The target is a superoxide dismutase from a Marinimicrobia bacterium. The site considered here is a mostly helical surface that mixes charged and hydrophobic side chains, and the starting design was a 65-residue helical minibinder.

Target sequence: MKKYLTILIFLFSFNAIYSHCQVPCGIYDDAMRIVILQEDFKTIKKAMKEINSLSTMKDGQSLNQLNRWVTTKDQHSTNIQRVVSDYFMTQRVKEKNSHYIDQLKYLHQILVYAMKSKQSVDEKNVNNGLKYIEDFSKVYFDEHGLEHLRKMSE

Starting binder sequence: QERARRRELRRLKREVLRLARRASPRTAVTVRLARRIVEYAEEQGTEQGIRLLRQYRDFIRRVLQ

The two are predicted to dock like this:
Amino acid sequence: MKKYLTILIFLFSFNAIYSHCQVPCGIYDDAMRIVILQEDFKTIKKAMKEINSLSTMKDGQSLNQLNRWVTTKDQHSTNIQRVVSDYFMTQRVKEKNSHYIDQLKYLHQILVYAMKSKQSVDEKNVNNGLKYIEDFSKVYFDEHGLEHLRKMSE
Amino acid sequence: QERARRRELRRLKREVLRLARRASPRTAVTVRLARRIVEYAEEQGTEQGIRLLRQYRDFIRRVLQ
């Protein structure tokens, strides 16, 4: 009987340690996710350029390429929305953080410009999305996290 | 245990660069950017480097689907 209680306490302790490690150890994972969001927006911009270039052509191969670029644009916009909503807004932004409101505001703007990037081929929507990612990063990371992000991006 | 982690890190480095070459025609992923991320991951030590490269590999795999 007492051996099972000791085992249960041991298992509970492992879960607590794992949970705490995940939050502090997540800074590298968070910075990588930001790099990935930036690459998603840059891929969307590349797709917009190709769509605009191909839209005046009428041959079957050009139309096939255009369709693939539209699909790429939609898929990368959806990935931005998924990561921002499912990871950052729900798991990483904390009410007790002194920048809580600004973090939510900037994440919402990233979602808006991801949505607008699905709906158009206007590169301004990508530029705005990238700007709000930078604004979010400045209020989300400490100086150490910003250095990690800079090193991965440059 | 460290020897095994070093082998895994090297495997992930090669895989990430191979995938980046495949992704570059249709994405903003380039071999140069992937190489930067590999170098950064190596600087973070074996365990953290493996975590970072698995994240990036999984991203590139999704864009190649």
């Amino acid at each position: 009987m007492k051996k099972y209680l000791t085992i249960l306490i041991f298992l509970f302790s492992f879960n607590a340690i794992y949970s705490h490690c995940q939050v502090p150890c997540g800074i590298y994972d968070d910075a990588m996710r930001i790099v990935i969001l930036q690459e998603d927006f840059k891929t969307i911009k590349k797709a917009m350029k190709e769509i605009n270039s191909l839209s005046t052509m009428k041959d079957g191969q050009s139309l096939n390429q255009l369709n693939r670029w539209v699909t790429t644009k939609d898929q990368h916009s959806t990935n931005i929305q998924r990561v921002v909503s499912d990871y950052f807004m729900t798991q990483r932004v904390k009410e007790k953080n002194s920048h809580y409101i600004d973090q939510l505001k900037y994440l919402h703007q990233i979602l808006v410009y991801a949505m607008k990037s699905k709906q158009s081929v206007d590169e301004k929507n990508v530029n705005n999305g990238l700007k709000y990612i930078e604004d979010f990063s400045k209020v989300y990371f400490d100086e150490h996290g910003l250095e990690h992000l800079r090193k991965m991006s440059e | 245990q460290e020897r095994a982690r070093r082998r895994e890190l090297r495997r992930l480095k090669r895989e990430v660069l191979r995938l980046a070459r495949r992704a570059s025609p249709r994405t903003a992923v380039t071999v140069r950017l992937a190489r930067r991320i590999v170098e950064y991951a190596e600087e973070q030590g074996t365990e953290q480097g493996i975590r970072l490269l698995r994240q990036y590999r999984d991203f590139i795999r999704r864009v190649l689907q």

All structures and binding effects described here came from computation, with no laboratory measurement behind them.

Much of the site ran from target Tyr28 to Lys46, with further contacts between Arg68 and His76 and near the C terminus. The binder's third helix lay along the first of these stretches, its second helix reached the C-terminal residues, and the loop following its first helix met target Lys42, Thr43 and Lys46. Each variant was made from the current lead, the best design up to that point, and compared with it.

The first variant was Phe59→Leu, in the binder's third helix, where the phenylalanine rested against target Ile36 and Glu39. Computed binding went down sharply. The complex could no longer be modelled with confidence, so no new contacts could be read. Leucine is hydrophobic too, but it may have lacked the reach to cover the same surface.

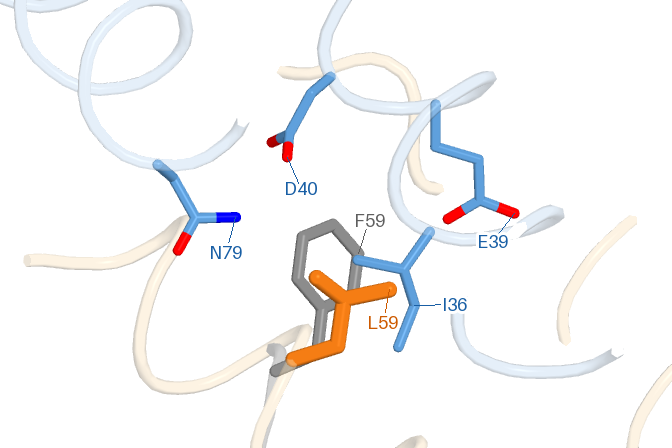
Phe59→Leu laid onto the earlier pose near target Ile36, Glu39, Asp40 and Asn79, with the old side chain gray, the new one orange and target residues blue. In every panel, a dashed line is a polar contact in that particular model; a bond that most other predictions lack is treated as absent in the text.

Phe59→Ile replaced the same ring, and its packing on target Ile36 and Glu39, with a β-branched side chain. Predicted affinity decreased greatly, and no reliable pose emerged. Isoleucine keeps its bulk close to the backbone, so it too was probably short for this position.

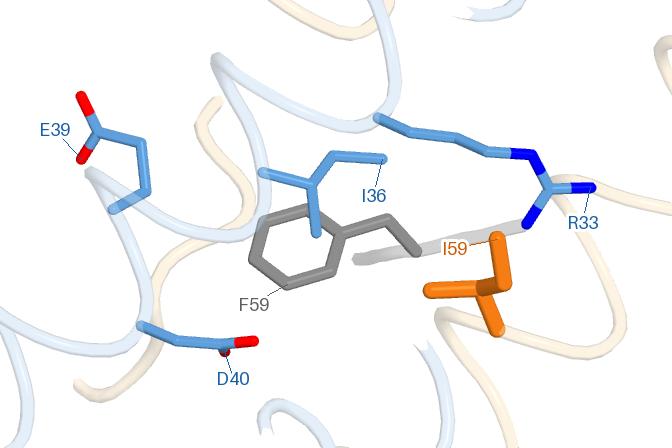
Phe59→Ile beside target Arg33, Ile36, Glu39 and Asp40.

Ala28→Gln moved to the binder's loop. The alanine touched target Lys42, and its backbone hydrogen-bonded to Thr43. This variant was predicted to bind far more weakly, with no dependable placement on the target. A backbone hydrogen bond requires a close approach, which may have left little room beyond a methyl group.

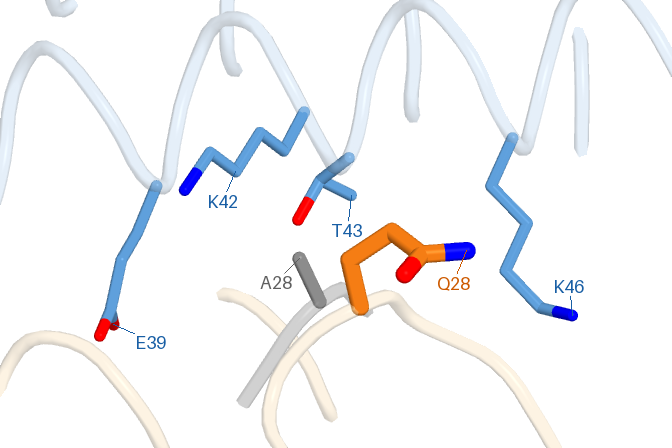
Ala28→Gln near target Glu39, Lys42, Thr43 and Lys46.

In the third helix, Gln55→Met changed a residue that lay against target Asp29 and Met32 and hydrogen-bonded to the Asp29 backbone. Computed binding went up substantially, and the variant became the current lead. Methionine gave up the hydrogen bond but kept both packing partners and added target Arg33, while binder Ala28 gained packing on Thr43. A flexible nonpolar chain probably suited Met32 and the hydrocarbon portions of its charged neighbours better than an amide, which is costly to strip of water.

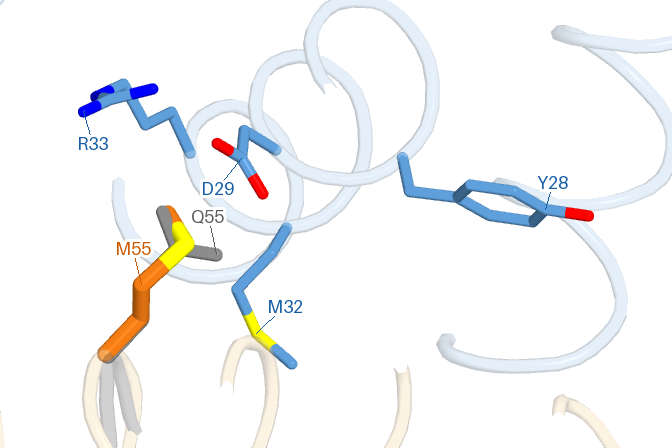
Gln55→Met among target Tyr28, Asp29, Met32 and Arg33.

On this background came Ala28→Arg, where the alanine now packed against both target Lys42 and Thr43 and retained its backbone hydrogen bond. The result was a large decrease in predicted affinity. Arginine found no stable partner, and binder Ser24, Pro25 and Thr27 all lost their backbone hydrogen bonds to target Lys46, although binder Tyr40 picked up Tyr28. As with glutamine, size was the likely problem, perhaps compounded by a positive charge near two target lysines.

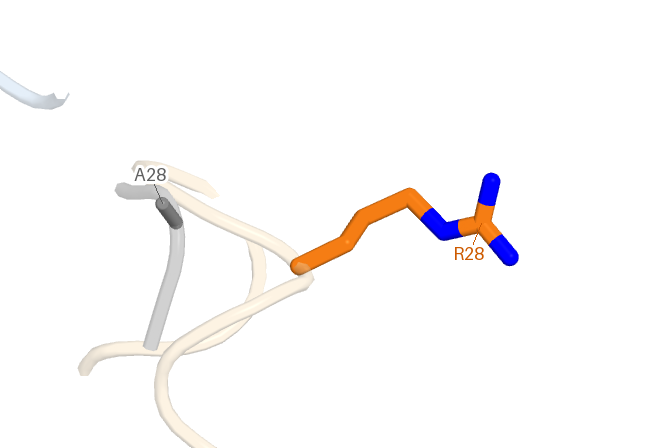
Ala28→Arg, with the earlier binder laid onto the new pose.

Arg26→Gln altered a loop residue that leaned on target Arg68, placing two positive charges close together. The variant was predicted to bind more weakly. Glutamine only grazed target Thr43, Lys46, Arg68, Trp69 and Thr72. Elsewhere, binder Arg36 traded its hydrogen bond to the Glu154 backbone for one to the Lys151 backbone and a salt bridge with Glu154. The packing supplied by the long Arg26 side chain apparently outweighed any repulsion.

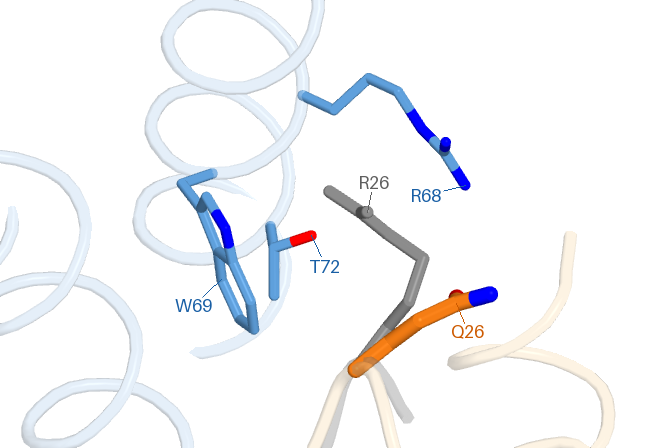
Arg26→Gln near target Arg68, Trp69 and Thr72.

Next was Tyr56→Thr in the third helix. The tyrosine packed on target Met32 and Glu39 and also hydrogen-bonded to Glu39. Computed binding dropped steeply, and the binder's position became uncertain. Threonine retains a hydroxyl, but presumably could neither carry it as far as Glu39 nor replace the ring against Met32.

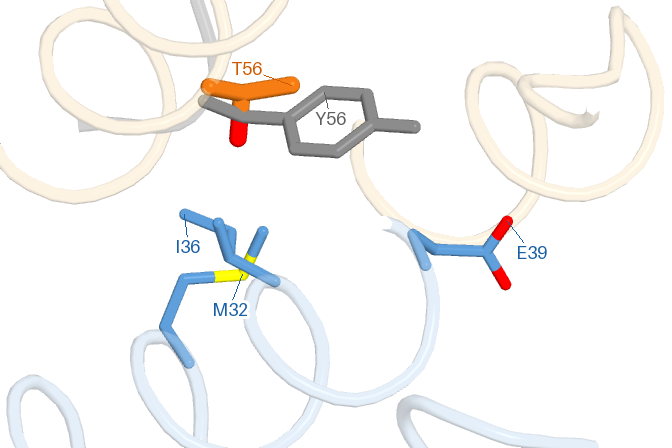
Tyr56→Thr beside target Met32, Ile36 and Glu39.

Arg36→Lys tested the binder's second helix, where the arginine touched the target's terminal Glu154 and hydrogen-bonded to its backbone. Predicted affinity was essentially unchanged, and the current lead stayed. Lysine made both of the same contacts, suggesting that the guanidinium group was not specifically needed.

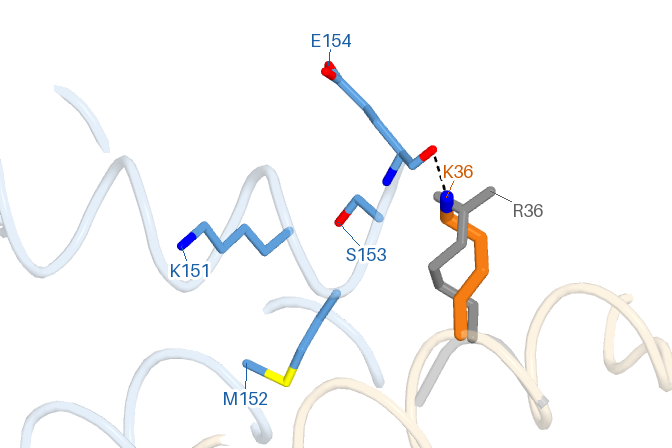
Arg36→Lys near target Lys151, Met152, Ser153 and Glu154.

Further along that helix, Gln44→Glu put a negative charge on a residue that rested against target Tyr28. Computed binding went down. Glutamate nevertheless kept the packing and added a hydrogen bond to Tyr28, binder Leu52 gained Met152, and binder Arg36 shifted its hydrogen bond from the backbone of Glu154 to that of Lys151. These contacts did not explain the loss, though partly burying a carboxylate may have cost more than the new bond returned.

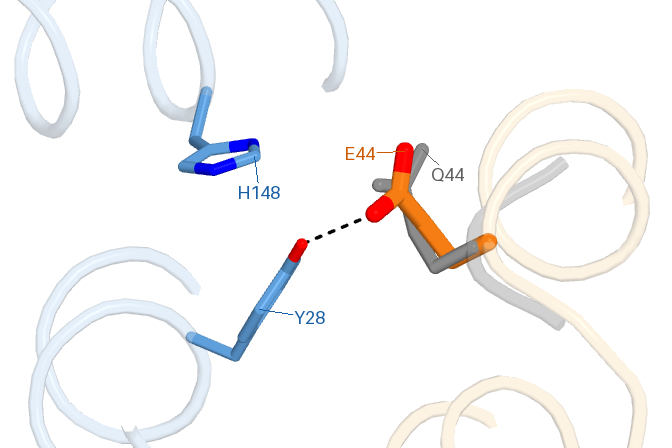
Gln44→Glu with target Tyr28 and His148.

Leu52→Ala shortened a third-helix side chain that contacted target Tyr28 and Met32. Predicted affinity decreased. Alanine still touched Met32 but no longer reached Tyr28. In the binder's loop, Ser24 and Pro25 lost their hydrogen bonds to Lys46 and Thr27 lost its packing on Thr43, while Ala28 gained Lys46 and, in the third helix, Phe59 gained His76. The leucine probably both filled a hydrophobic patch and helped set the binder's orientation.

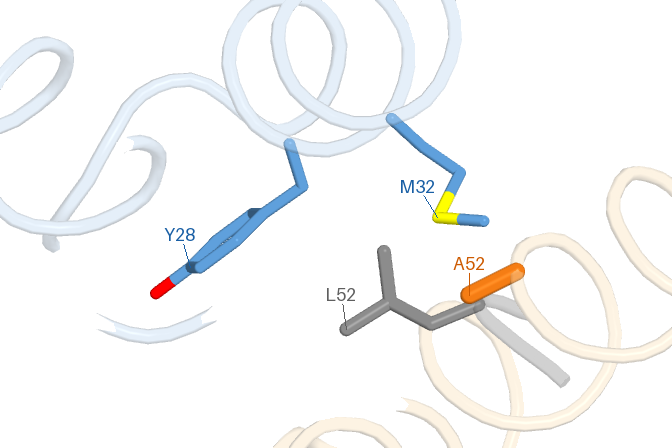
Leu52→Ala against target Tyr28 and Met32.

Phe59→Ile was then made in the Met55 background, where the ring still lay on target Ile36 and Glu39. The variant was predicted to bind much more weakly and yielded no trustworthy pose. Better packing one helical turn away evidently did not compensate for the shorter side chain.

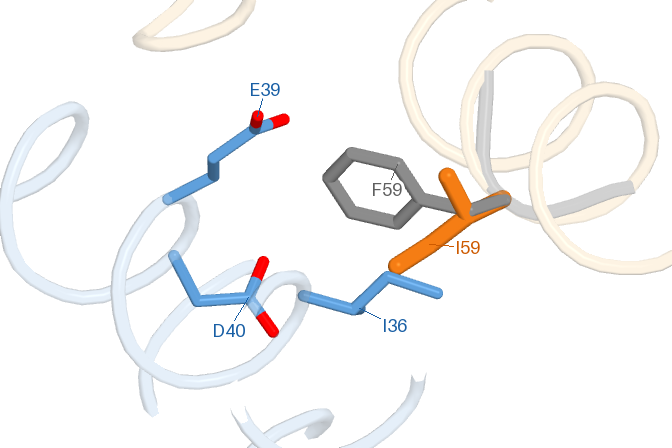
Phe59→Ile laid onto the earlier pose, near target Ile36, Glu39 and Asp40.

Arg36→Gln removed the charge from the residue that packed on target Glu154 and bonded to its backbone. Computed binding held about level, so the change was not kept. Glutamine preserved both contacts and added a hydrogen bond to the Lys151 backbone. With arginine, lysine and glutamine performing alike, a positive charge seemed dispensable here.

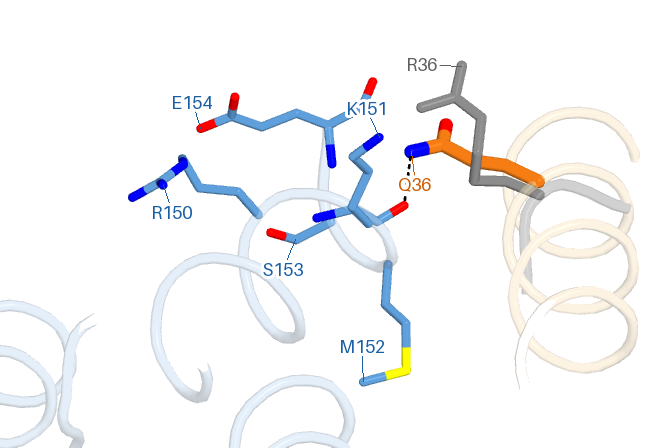
Arg36→Gln alongside target Arg150, Lys151, Met152, Ser153 and Glu154.

Phe59→Arg exchanged the ring on target Ile36 and Glu39 for a long, positively charged side chain. Predicted affinity increased, making this the current lead. Arginine maintained the packing on Ile36 and formed salt bridges with both Glu39 and Asp40, although binder Arg36 lost its hydrogen bond to Glu154 and Gln44 its contact with Tyr28. The position appeared to reward reach, which phenylalanine and arginine have and leucine and isoleucine lack. Arginine could also cover the hydrophobic residue with its stem while pairing its tip with the two acids.

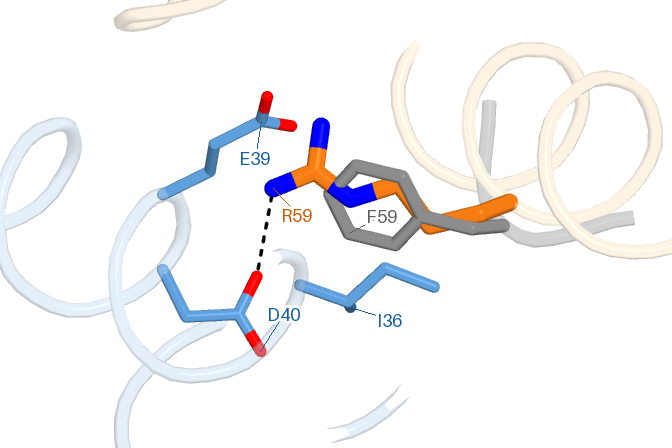
Phe59→Arg with target Ile36, Glu39 and Asp40.

Val29→Ile added one carbon to a binder loop residue that only brushed target Glu39. The variant was predicted to bind more tightly and took over as the current lead, carrying Met55 and Arg59 with it. Isoleucine made equally little contact with Glu39, while binder Gln44 regained its packing on Tyr28. The local contacts offered no explanation, and the extra bulk may instead have steadied the binder's own loop.

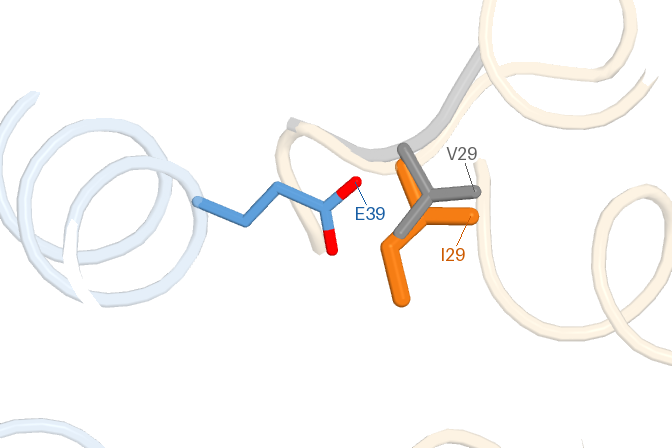
Val29→Ile near target Glu39.

Near the end of the third helix, Val63→Ile enlarged a residue that sat against target His76. There was no appreciable change in predicted affinity, and valine was retained. Isoleucine touched the same histidine, and binder Ile37 and Tyr56 gained packing on Met32 and Ile36, respectively. Valine probably already supplied what this edge of the site could use.

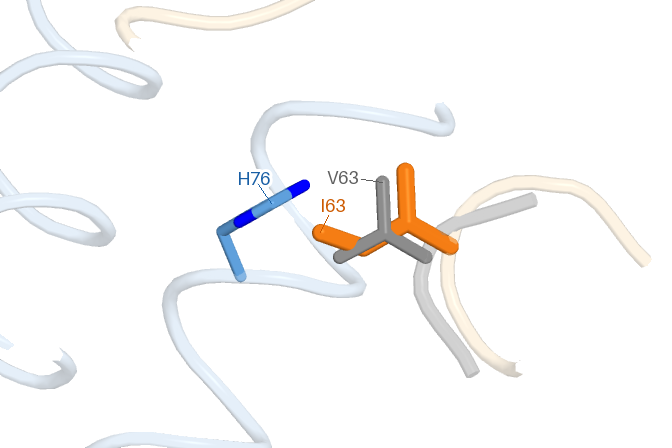
Val63→Ile against target His76.

Ile37→Leu rearranged the branching of a second-helix residue in only glancing contact with target Met32, Val35, Glu39 and Met152. Computed binding stayed about the same, as did the current lead. Leucine packed against both methionines and binder Tyr56 gained Ile36, but binder Arg62 came near the like-charged target Arg82. These effects may have cancelled, or each may have been too small to matter.

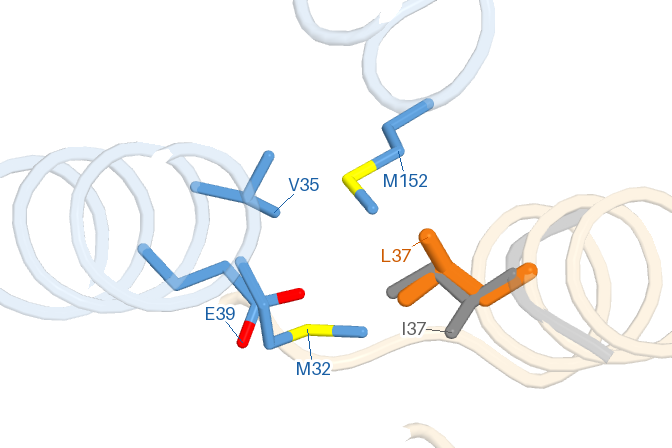
Ile37→Leu among target Met32, Val35, Glu39 and Met152.

Ala28→Arg was revisited with Ile29, Met55 and Arg59 in place. The alanine still packed on target Lys42 and Thr43, with its backbone bonded to Thr43. Predicted affinity fell a long way. Arginine again made no lasting contact, while binder Tyr56 gained Ile36 and binder Arg62 approached target Arg82. The result supported the inference that this position had room only for a small side chain.

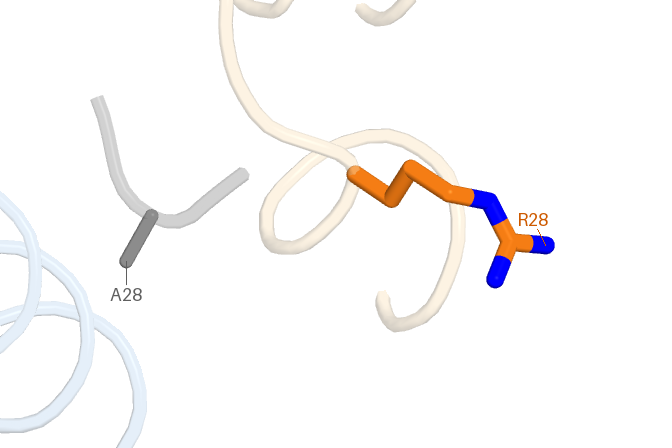
Ala28→Arg in the later background, with the earlier binder laid onto the new pose.

The best design overall combined Val29→Ile/Gln55→Met/Phe59→Arg. It was predicted to bind far more tightly than the starting design, and its interface was modelled with confidence.

Final binder sequence: QERARRRELRRLKREVLRLARRASPRTAITVRLARRIVEYAEEQGTEQGIRLLRMYRDRIRRVLQ

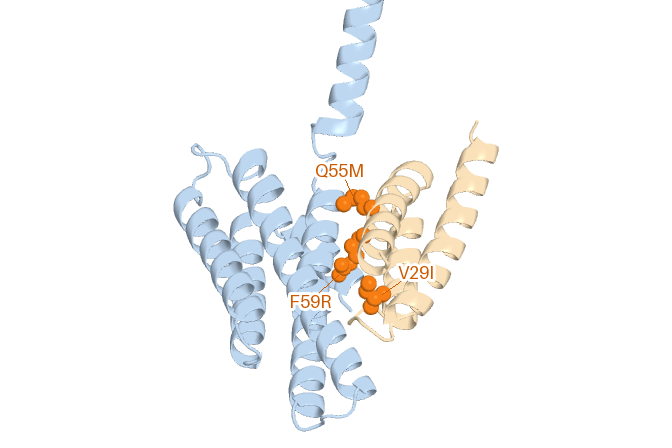
The whole final complex, with the target pale blue, the binder pale orange and the side chains that differ from the start shown as orange spheres.

For this target, the predictions favored an interface carried by the binder's third helix and its loop. The helix did best with Leu52 against target Tyr28 and Met32, a flexible nonpolar Met55 over Asp29, Met32 and Arg33, and Tyr56 bridging Met32 and Glu39. Binder position 59 called for a long side chain, preferably arginine, to cover Ile36 and pair with Glu39 and Asp40. In the loop, the predictions preferred a small Ala28 that let the backbone bond to target Thr43 and Lys46, a long Arg26 despite the nearby target Arg68, and isoleucine over valine at 29. Binder Tyr40 contacted target His148, Lys151 and Met152 but was never varied, while positions 36, 37 and 63 tolerated the replacements tried. The changes to avoid, on this computed evidence, were bulk at binder position 28, shorter side chains at 26, 52, 56 and 59, and a negative charge at 44.